The target is isoprenyl transferase: MFKKLFRQDENILNSELAEDLPIPRHVAIIMDGNGRWAKKRFLPRIAGHKEGMDVVKRVTRYANAIGIDVLTLYAFSTENWKRPTDEVDFLMKLPVEFFDSFVPELIEENVRVNVMGYRENLPDHTMRAVEKAIADTAHCTGLTLNFALNYGGRSEIITAAKEAMKELELEGKSADDLTEEKLNDHLMSSGLGDPDLLIRTSGELRLSNFMLWQLAYSEFYFTDTHWPDFSKEDFLQAIIEYQNRSRRFGGL

The starting nanobody, numbered sequentially along its chain: EVQLVESGGGLVQPGGSLRLSCAASGFTFSLNVMSWVRQAPGKGLEWIGRIALAGYKLYNPSLKSLVTISRDNSKNTLYLQMNSLRAEDTATYYCARQMRGKLDPLEGLDIWGQGTTVTVSS

Here is the predicted structure of the unmutated complex.
Amino acid sequence: MFKKLFRQDENILNSELAEDLPIPRHVAIIMDGNGRWAKKRFLPRIAGHKEGMDVVKRVTRYANAIGIDVLTLYAFSTENWKRPTDEVDFLMKLPVEFFDSFVPELIEENVRVNVMGYRENLPDHTMRAVEKAIADTAHCTGLTLNFALNYGGRSEIITAAKEAMKELELEGKSADDLTEEKLNDHLMSSGLGDPDLLIRTSGELRLSNFMLWQLAYSEFYFTDTHWPDFSKEDFLQAIIEYQNRSRRFGGL
Amino acid sequence: EVQLVESGGGLVQPGGSLRLSCAASGFTFSLNVMSWVRQAPGKGLEWIGRIALAGYKLYNPSLKSLVTISRDNSKNTLYLQMNSLRAEDTATYYCARQMRGKLDPLEGLDIWGQGTTVTVSS
């Protein structure tokens, strides 16, 4: 039997938000610092990744409760294949463990799973877990929990441009007819909209090839906190800061 | 069976107030974002606003000063309070369940009530 933990936390999260200012519709997070968190505590890296999975579950609950529409999480970049083989193998098993433990709760809490990224070179067990999670949650109408898995922004732009050009050629058009809107239609995040707020943990001030096109007008929130330490209060503060910036720039 | 049933419509004088109710059944009301939409005679759909699980509200800016959305999850009921009503507020009012992740407020409305008619006499 699944606990209904979301309901008890809902009122606490809402108490600090300005009701007359917008919250972000789409929040994207670069989850950094799991390894550094574990190293600092003389724990294996697996402990950092497991604690990071618990934070993902909690942030999902917070985002769902306050009415965020899309939560995008940078789970694995195309550059991460260059890491040691044992680490890559471990990281490819994490989606299996995560979805086995969390999908029943996601269904109960009306959360839909989406995955963006290149699926064709994922291990079979990873791909099956992803496909099952998407299928099992497809009927849900609440938050979209969107994982960027095997994702790279530069390659996404090239792929989108190629697909947009193929479409234009079939229509009898040329490169001169390519527009931002046409390119947007071919991005992996098409239909989800662009992030309104980007959060990055662990003190780095960069994008790391994450959603390079989509972030053009996003508000950026950087914190020194490592992902395993990222709290409800840290999340709420990021949302409050987004609201304050919206006020300074003339609102909605 | 999934249903949304609006009530509380009727004739009201300009300057008056009215509270509409929407009774939900057949789905978990407390886990869904809910919206109000209206349609004036001969006009298109106009989104009024929405209310999230924890009570956070977002309104159409042009209607924000006229309306208040609330919910009672224990009764599976959505409410729309309207004040200082004008002739142009004459419309059929619908409640709807809103799927999240849609850019256009009207695109995500997957379950609709039958509507309740409000007439503001002038």

Every structure and binding effect described here comes from computation rather than measurement.

Our first mutant carries Y56F, in the nanobody's CDR2, and is predicted to bind about as well as the start. Losing the tyrosine hydroxyl seems to matter little, though neither design can be placed reliably on the target. The start remains the incumbent, the design each mutant has to beat.

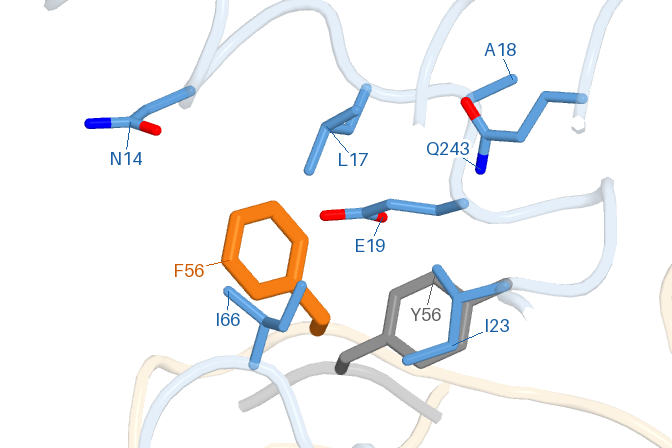
Y56F, with the old side chain in gray, the new one in orange and target residues, including Leu17, Ile23 and Ile66, in blue. Only one of the repeated predictions is pictured each time, with dashes for its possible hydrogen bonds; the discussion ignores those that don't recur across predictions.

Also in CDR2, L53K and K57T together are computed to be unfavorable. One change puts a charge in place of a hydrophobic side chain, and the other removes a charge. With no dependable model of the complex, we can't say which is responsible.

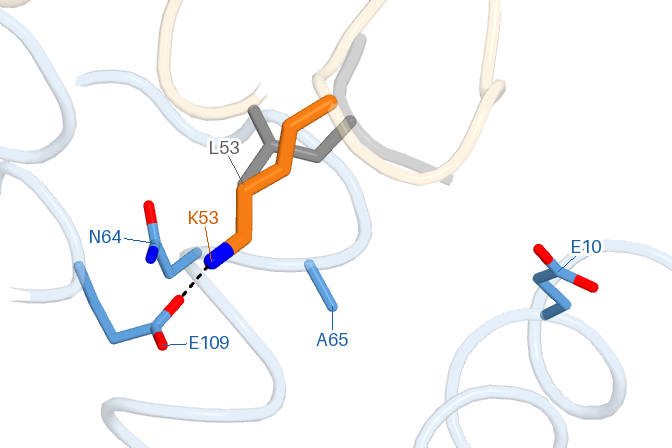
L53K near target Asn64, Ala65 and Glu109.

In CDR3, the K102D mutant is predicted to bind more weakly. A long, positive side chain becomes short and negative, but there are no trustworthy contacts to explain the result.

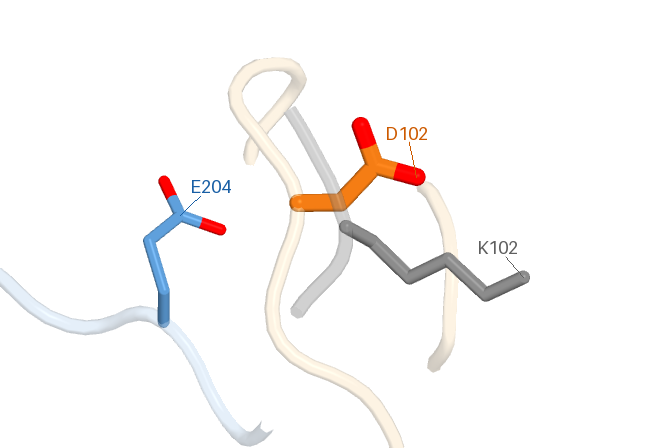
K102D near target Glu204, with the old binder laid onto the new pose.

Back in CDR2, Y56A is predicted to bind worse. Phenylalanine was tolerated and alanine is not, which suggests this position needs some hydrophobic bulk, although the binding geometry is still uncertain.

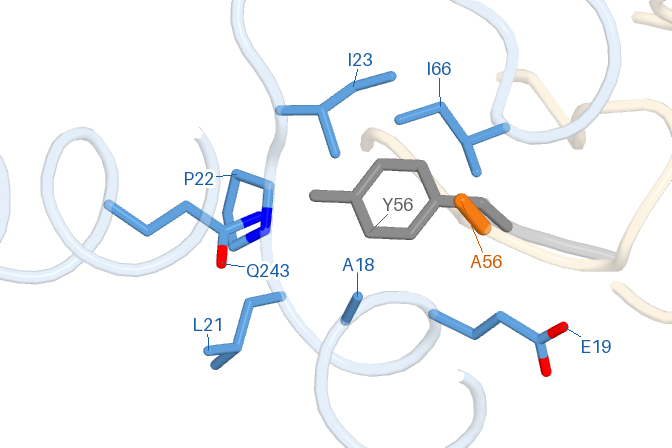
Y56A among target Leu21, Pro22, Ile23 and Ile66.

Pairing A54P in CDR2 with R100K in CDR3 also weakens predicted binding. Proline restricts the backbone and removes its amide hydrogen, while lysine offers fewer hydrogen bonds than arginine. Either could matter, and the structures are too uncertain to decide.

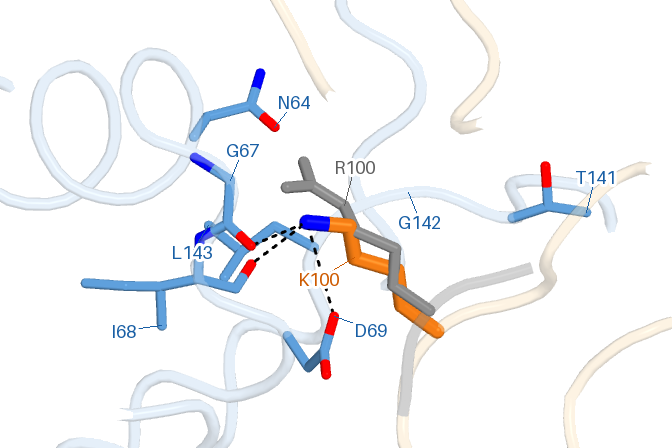
R100K beside target Asn64, Asp69 and Thr141.

In CDR1, L31D is computed to be unfavorable. The cost may lie in losing leucine's nonpolar surface or in adding a negative charge; again, we have no reliable contacts to consult.

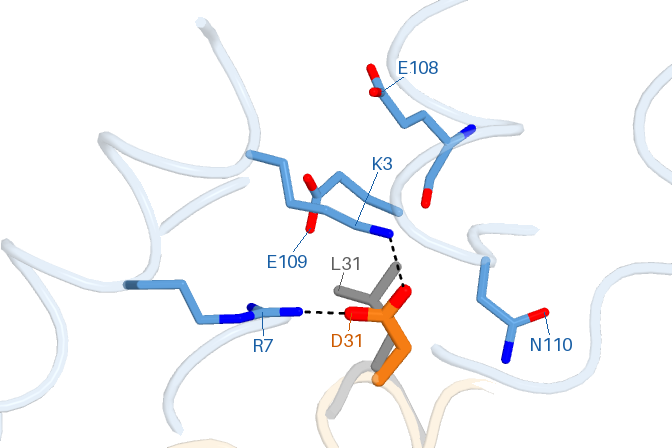
L31D near target Glu108, Glu109 and Asn110.

With L103Y, in CDR3, the nanobody is predicted to bind more weakly. A larger, flatter side chain may fit less well than leucine, but the placement remains unresolved. The start is still the incumbent.

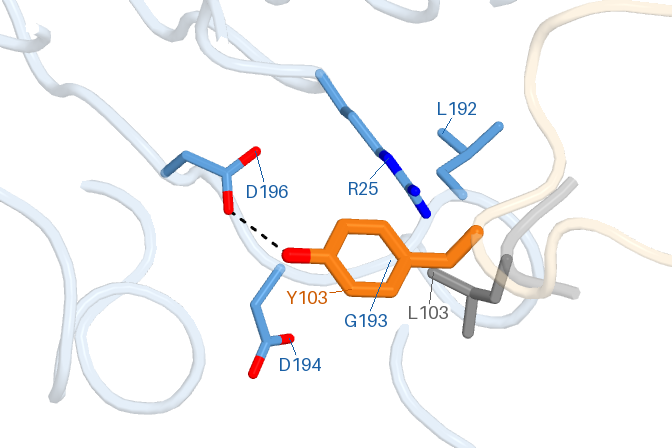
L103Y near target Arg25, Leu192 and Asp194.

Now take M99V and K102P, both in CDR3. This mutant is predicted to bind far more tightly, and it becomes the incumbent. The nanobody now has a credible position on the target, with its Val99 resting against target Thr141, while Pro102 makes no lasting contact. A β-branched valine and a proline both limit backbone freedom, so they may hold the loop in a shape that fits. They arrive together, however, so neither can take the credit alone.

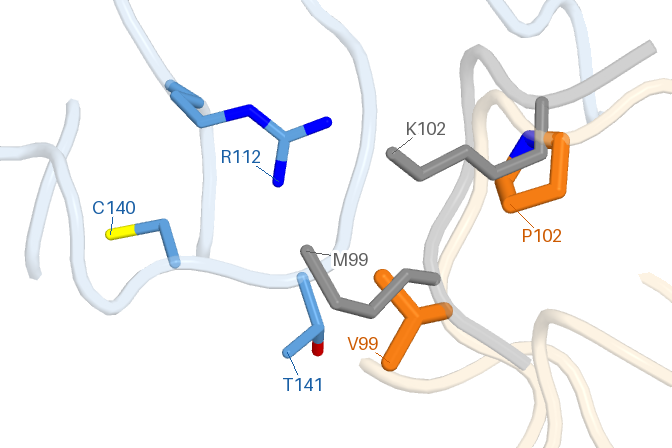
M99V and K102P with target Arg112, Cys140 and Thr141.

On that background, K57T by itself is predicted to bind worse. The binder's Lys57 forms a salt bridge with Glu19 in a target loop, which the short, neutral threonine only grazes. The rest of CDR2 adjusts too: Tyr56 gains hydrogen bonds to the target's Ala18 backbone and Gln243, while Ala52 and Ala54 lose their contacts with target Ile66 and Ala65. The gains apparently don't cover the losses, and lysine stays.

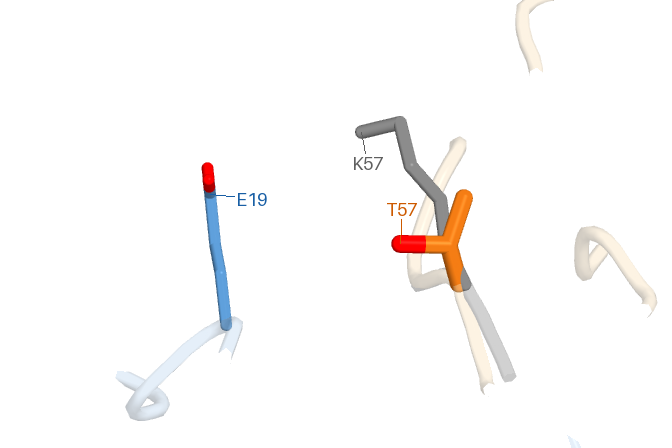
K57T opposite target Glu19.

Combining L31G in CDR1 with L103D in CDR3 is computed to be strongly unfavorable. In the incumbent, Leu31 lies against target Glu109 and its backbone hydrogen-bonds to target Asn110, while Leu103 leans on target Arg25. The mutant no longer settles into a clear position. You might expect aspartate to pair with that arginine, but we see no sign of it; removing both leucines may simply cost too much packing.

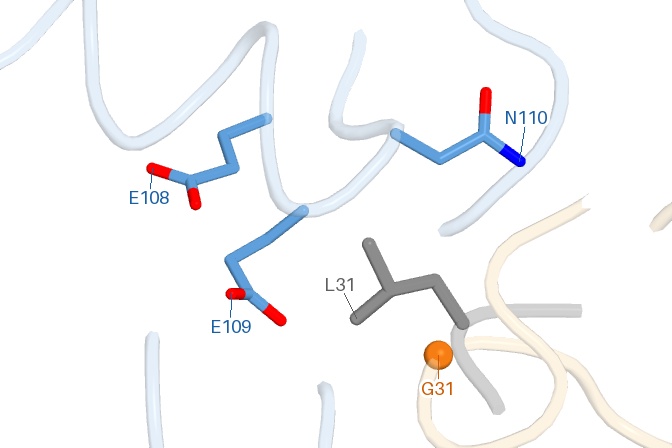
L31G alongside target Glu108, Glu109 and Asn110.

Next, R100S with D110E, both in CDR3, is predicted to bind much more weakly, and its placement becomes uncertain. Look at what the binder's Arg100 does in the incumbent. It hydrogen-bonds to the target's Asn64 side chain and to the backbone of Asn64 and Ile68, and nestles against Gly67, Asp69, Gly142 and Leu143. Its own backbone bonds to target Arg112 and Thr141. The binder's Asp110, by contrast, only brushes Thr141. Losing the arginine is the likelier cause, though this pair doesn't isolate it.

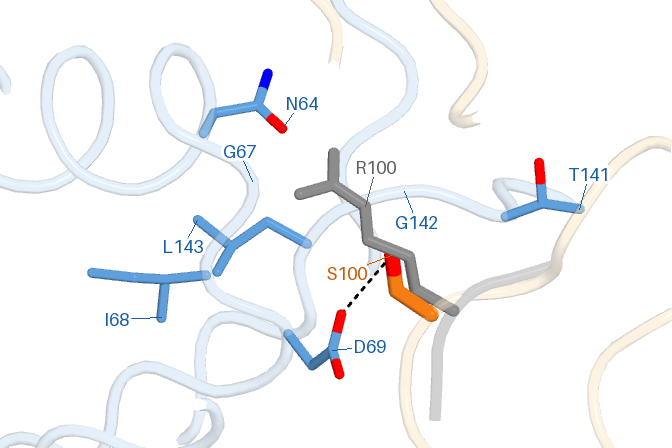
R100S surrounded by target Asn64, Ile68, Asp69 and Thr141.

Returning to CDR1, L31T is predicted to bind better, and it joins Val99 and Pro102 in the incumbent. Threonine keeps both of leucine's contacts, the packing against target Glu109 and the backbone hydrogen bond to target Asn110. Elsewhere, binder Tyr56 gains a hydrogen bond to target Gln243, and binder Asn32 loses one to target Thr141. These contacts don't clearly explain the gain. Perhaps a small, neutral, polar side chain suits this polar patch, where the earlier aspartate could have been repelled by Glu109.

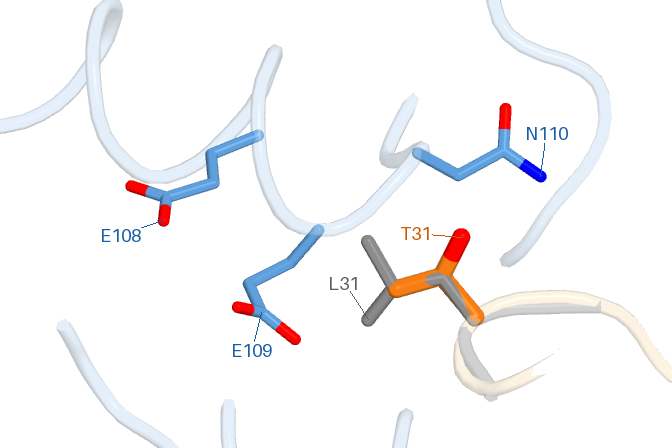
L31T next to target Glu108, Glu109 and Asn110.

What about T31D with Y56R? That mutant is predicted to bind far worse, with no reliable bound arrangement. Aspartate would bring a negative charge to where Thr31 meets target Glu109. Arginine would put a positive one where Tyr56 sits against the target's hydrophobic Leu17 and Ile23 and hydrogen-bonds to its Leu21 backbone and Gln243. Both look like mismatches, and we can't divide the cost between them.

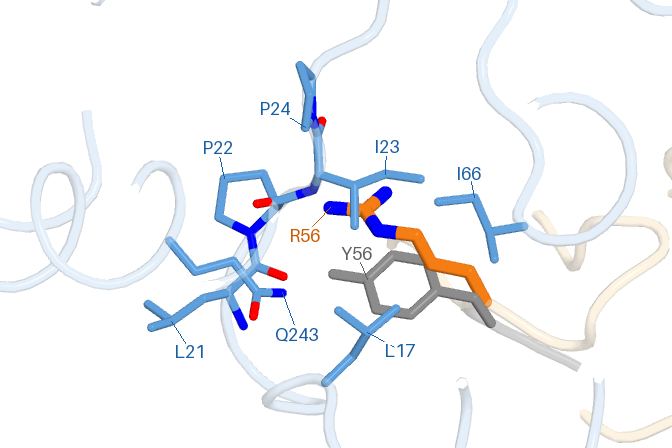
Y56R near target Leu17, Ile23 and Gln243, with the mutant laid onto the earlier design's pose.

At the same CDR2 position, Y56V is computed to be favorable and gives us a new incumbent. Valine gives up tyrosine's hydrogen bonds and its contact with target Ile23, keeps target Leu17, and picks up Ile66 on a target helix. Binder Ala54 also loses touch with target Glu10. Taken with the earlier phenylalanine and alanine mutants, this suggests that hydrophobic fit matters more here than hydrogen bonding, and that valine supplies enough bulk in a compact shape.

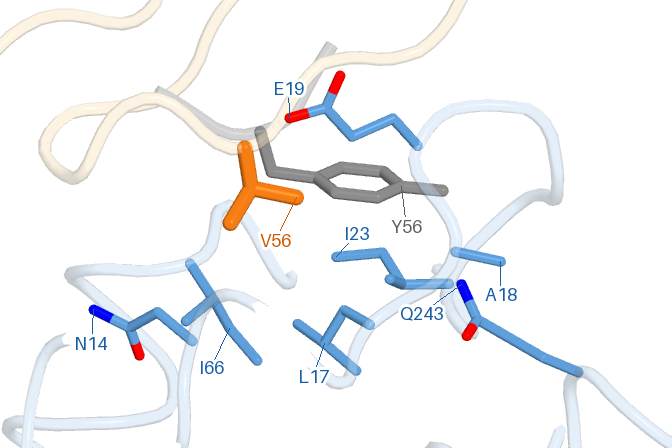
Y56V among target Leu17, Ile23 and Ile66.

The single change R100T, in CDR3, is predicted to weaken binding. Threonine still meets target Asp69 and Gly142, and forms hydrogen bonds with Arg112 and the backbone of Thr141 and Gly142. Binder Lys64 also gains one to the backbone of target Asp20. But the bonds to target Asn64 and Ile68 are gone, along with the packing against Gly67 and Leu143. Arginine's reach across both stretches of the target seems to be what counts, and it is retained.

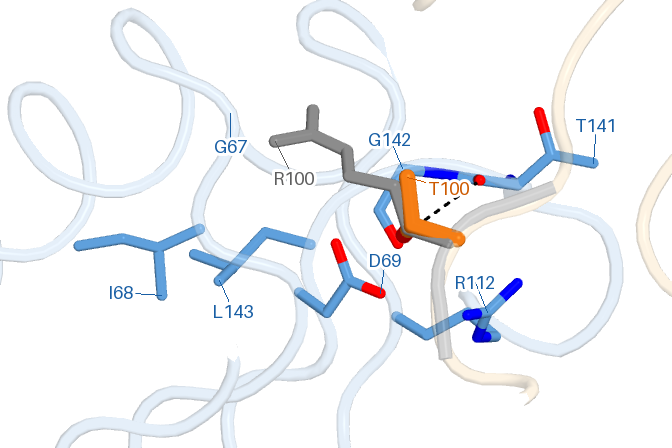
R100T with target Asp69, Arg112, Thr141 and Gly142.

In CDR2, Y59K leaves predicted binding essentially unchanged. Tyrosine and lysine each make only glancing contact with target Glu19, so the added positive charge yields no salt bridge. The incumbent keeps Tyr59.

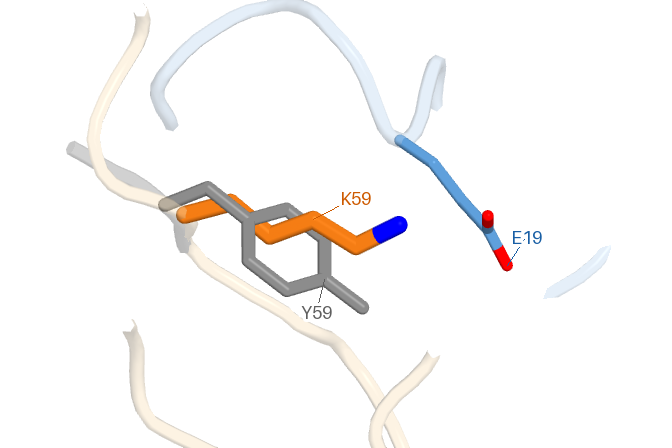
Y59K near target Glu19.

The best design of the series therefore carries L31T, Y56V, M99V and K102P. It is predicted to bind far more tightly than the start, with moderate confidence in the modelled interface.

Here is its sequence: EVQLVESGGGLVQPGGSLRLSCAASGFTFSTNVMSWVRQAPGKGLEWIGRIALAGVKLYNPSLKSLVTISRDNSKNTLYLQMNSLRAEDTATYYCARQVRGPLDPLEGLDIWGQGTTVTVSS

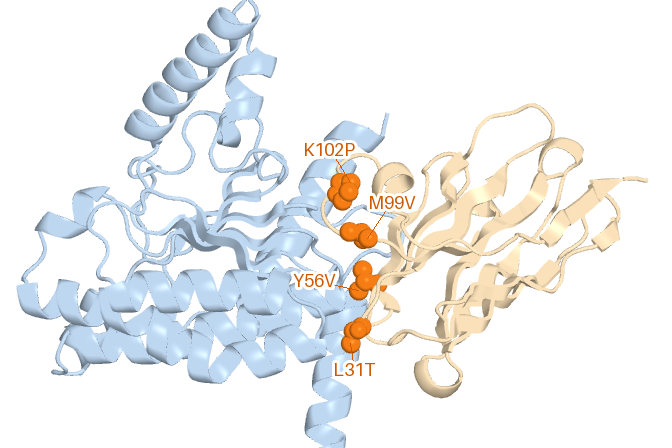
The final complex, with the target in pale blue, the binder in pale orange and side chains that differ from the start as orange spheres.

So what does this target want from a binder? In CDR3, the predictions favor arginine at 100, long enough to link the target's Asn64 to Asp69 stretch with its Thr141 loop. Around it they favor Val99 and Pro102 as a pair, and leucine at 103 against target Arg25. In CDR2, they favor a compact hydrophobic residue at 56, against target Leu17 and Ile66, and lysine at 57 to pair with target Glu19. The model also has binder Arg50 in a salt bridge with target Asp69, and the backbone of binder Leu53 and Ala54 bonded to that of target Ala65, though no mutant tests these alone. In CDR1, neutral threonine does best at 31.

The predictions argue against shortening the side chain at 57 or 100, trimming 56 down to alanine, putting tyrosine at 103, or placing aspartate at 31 or 102.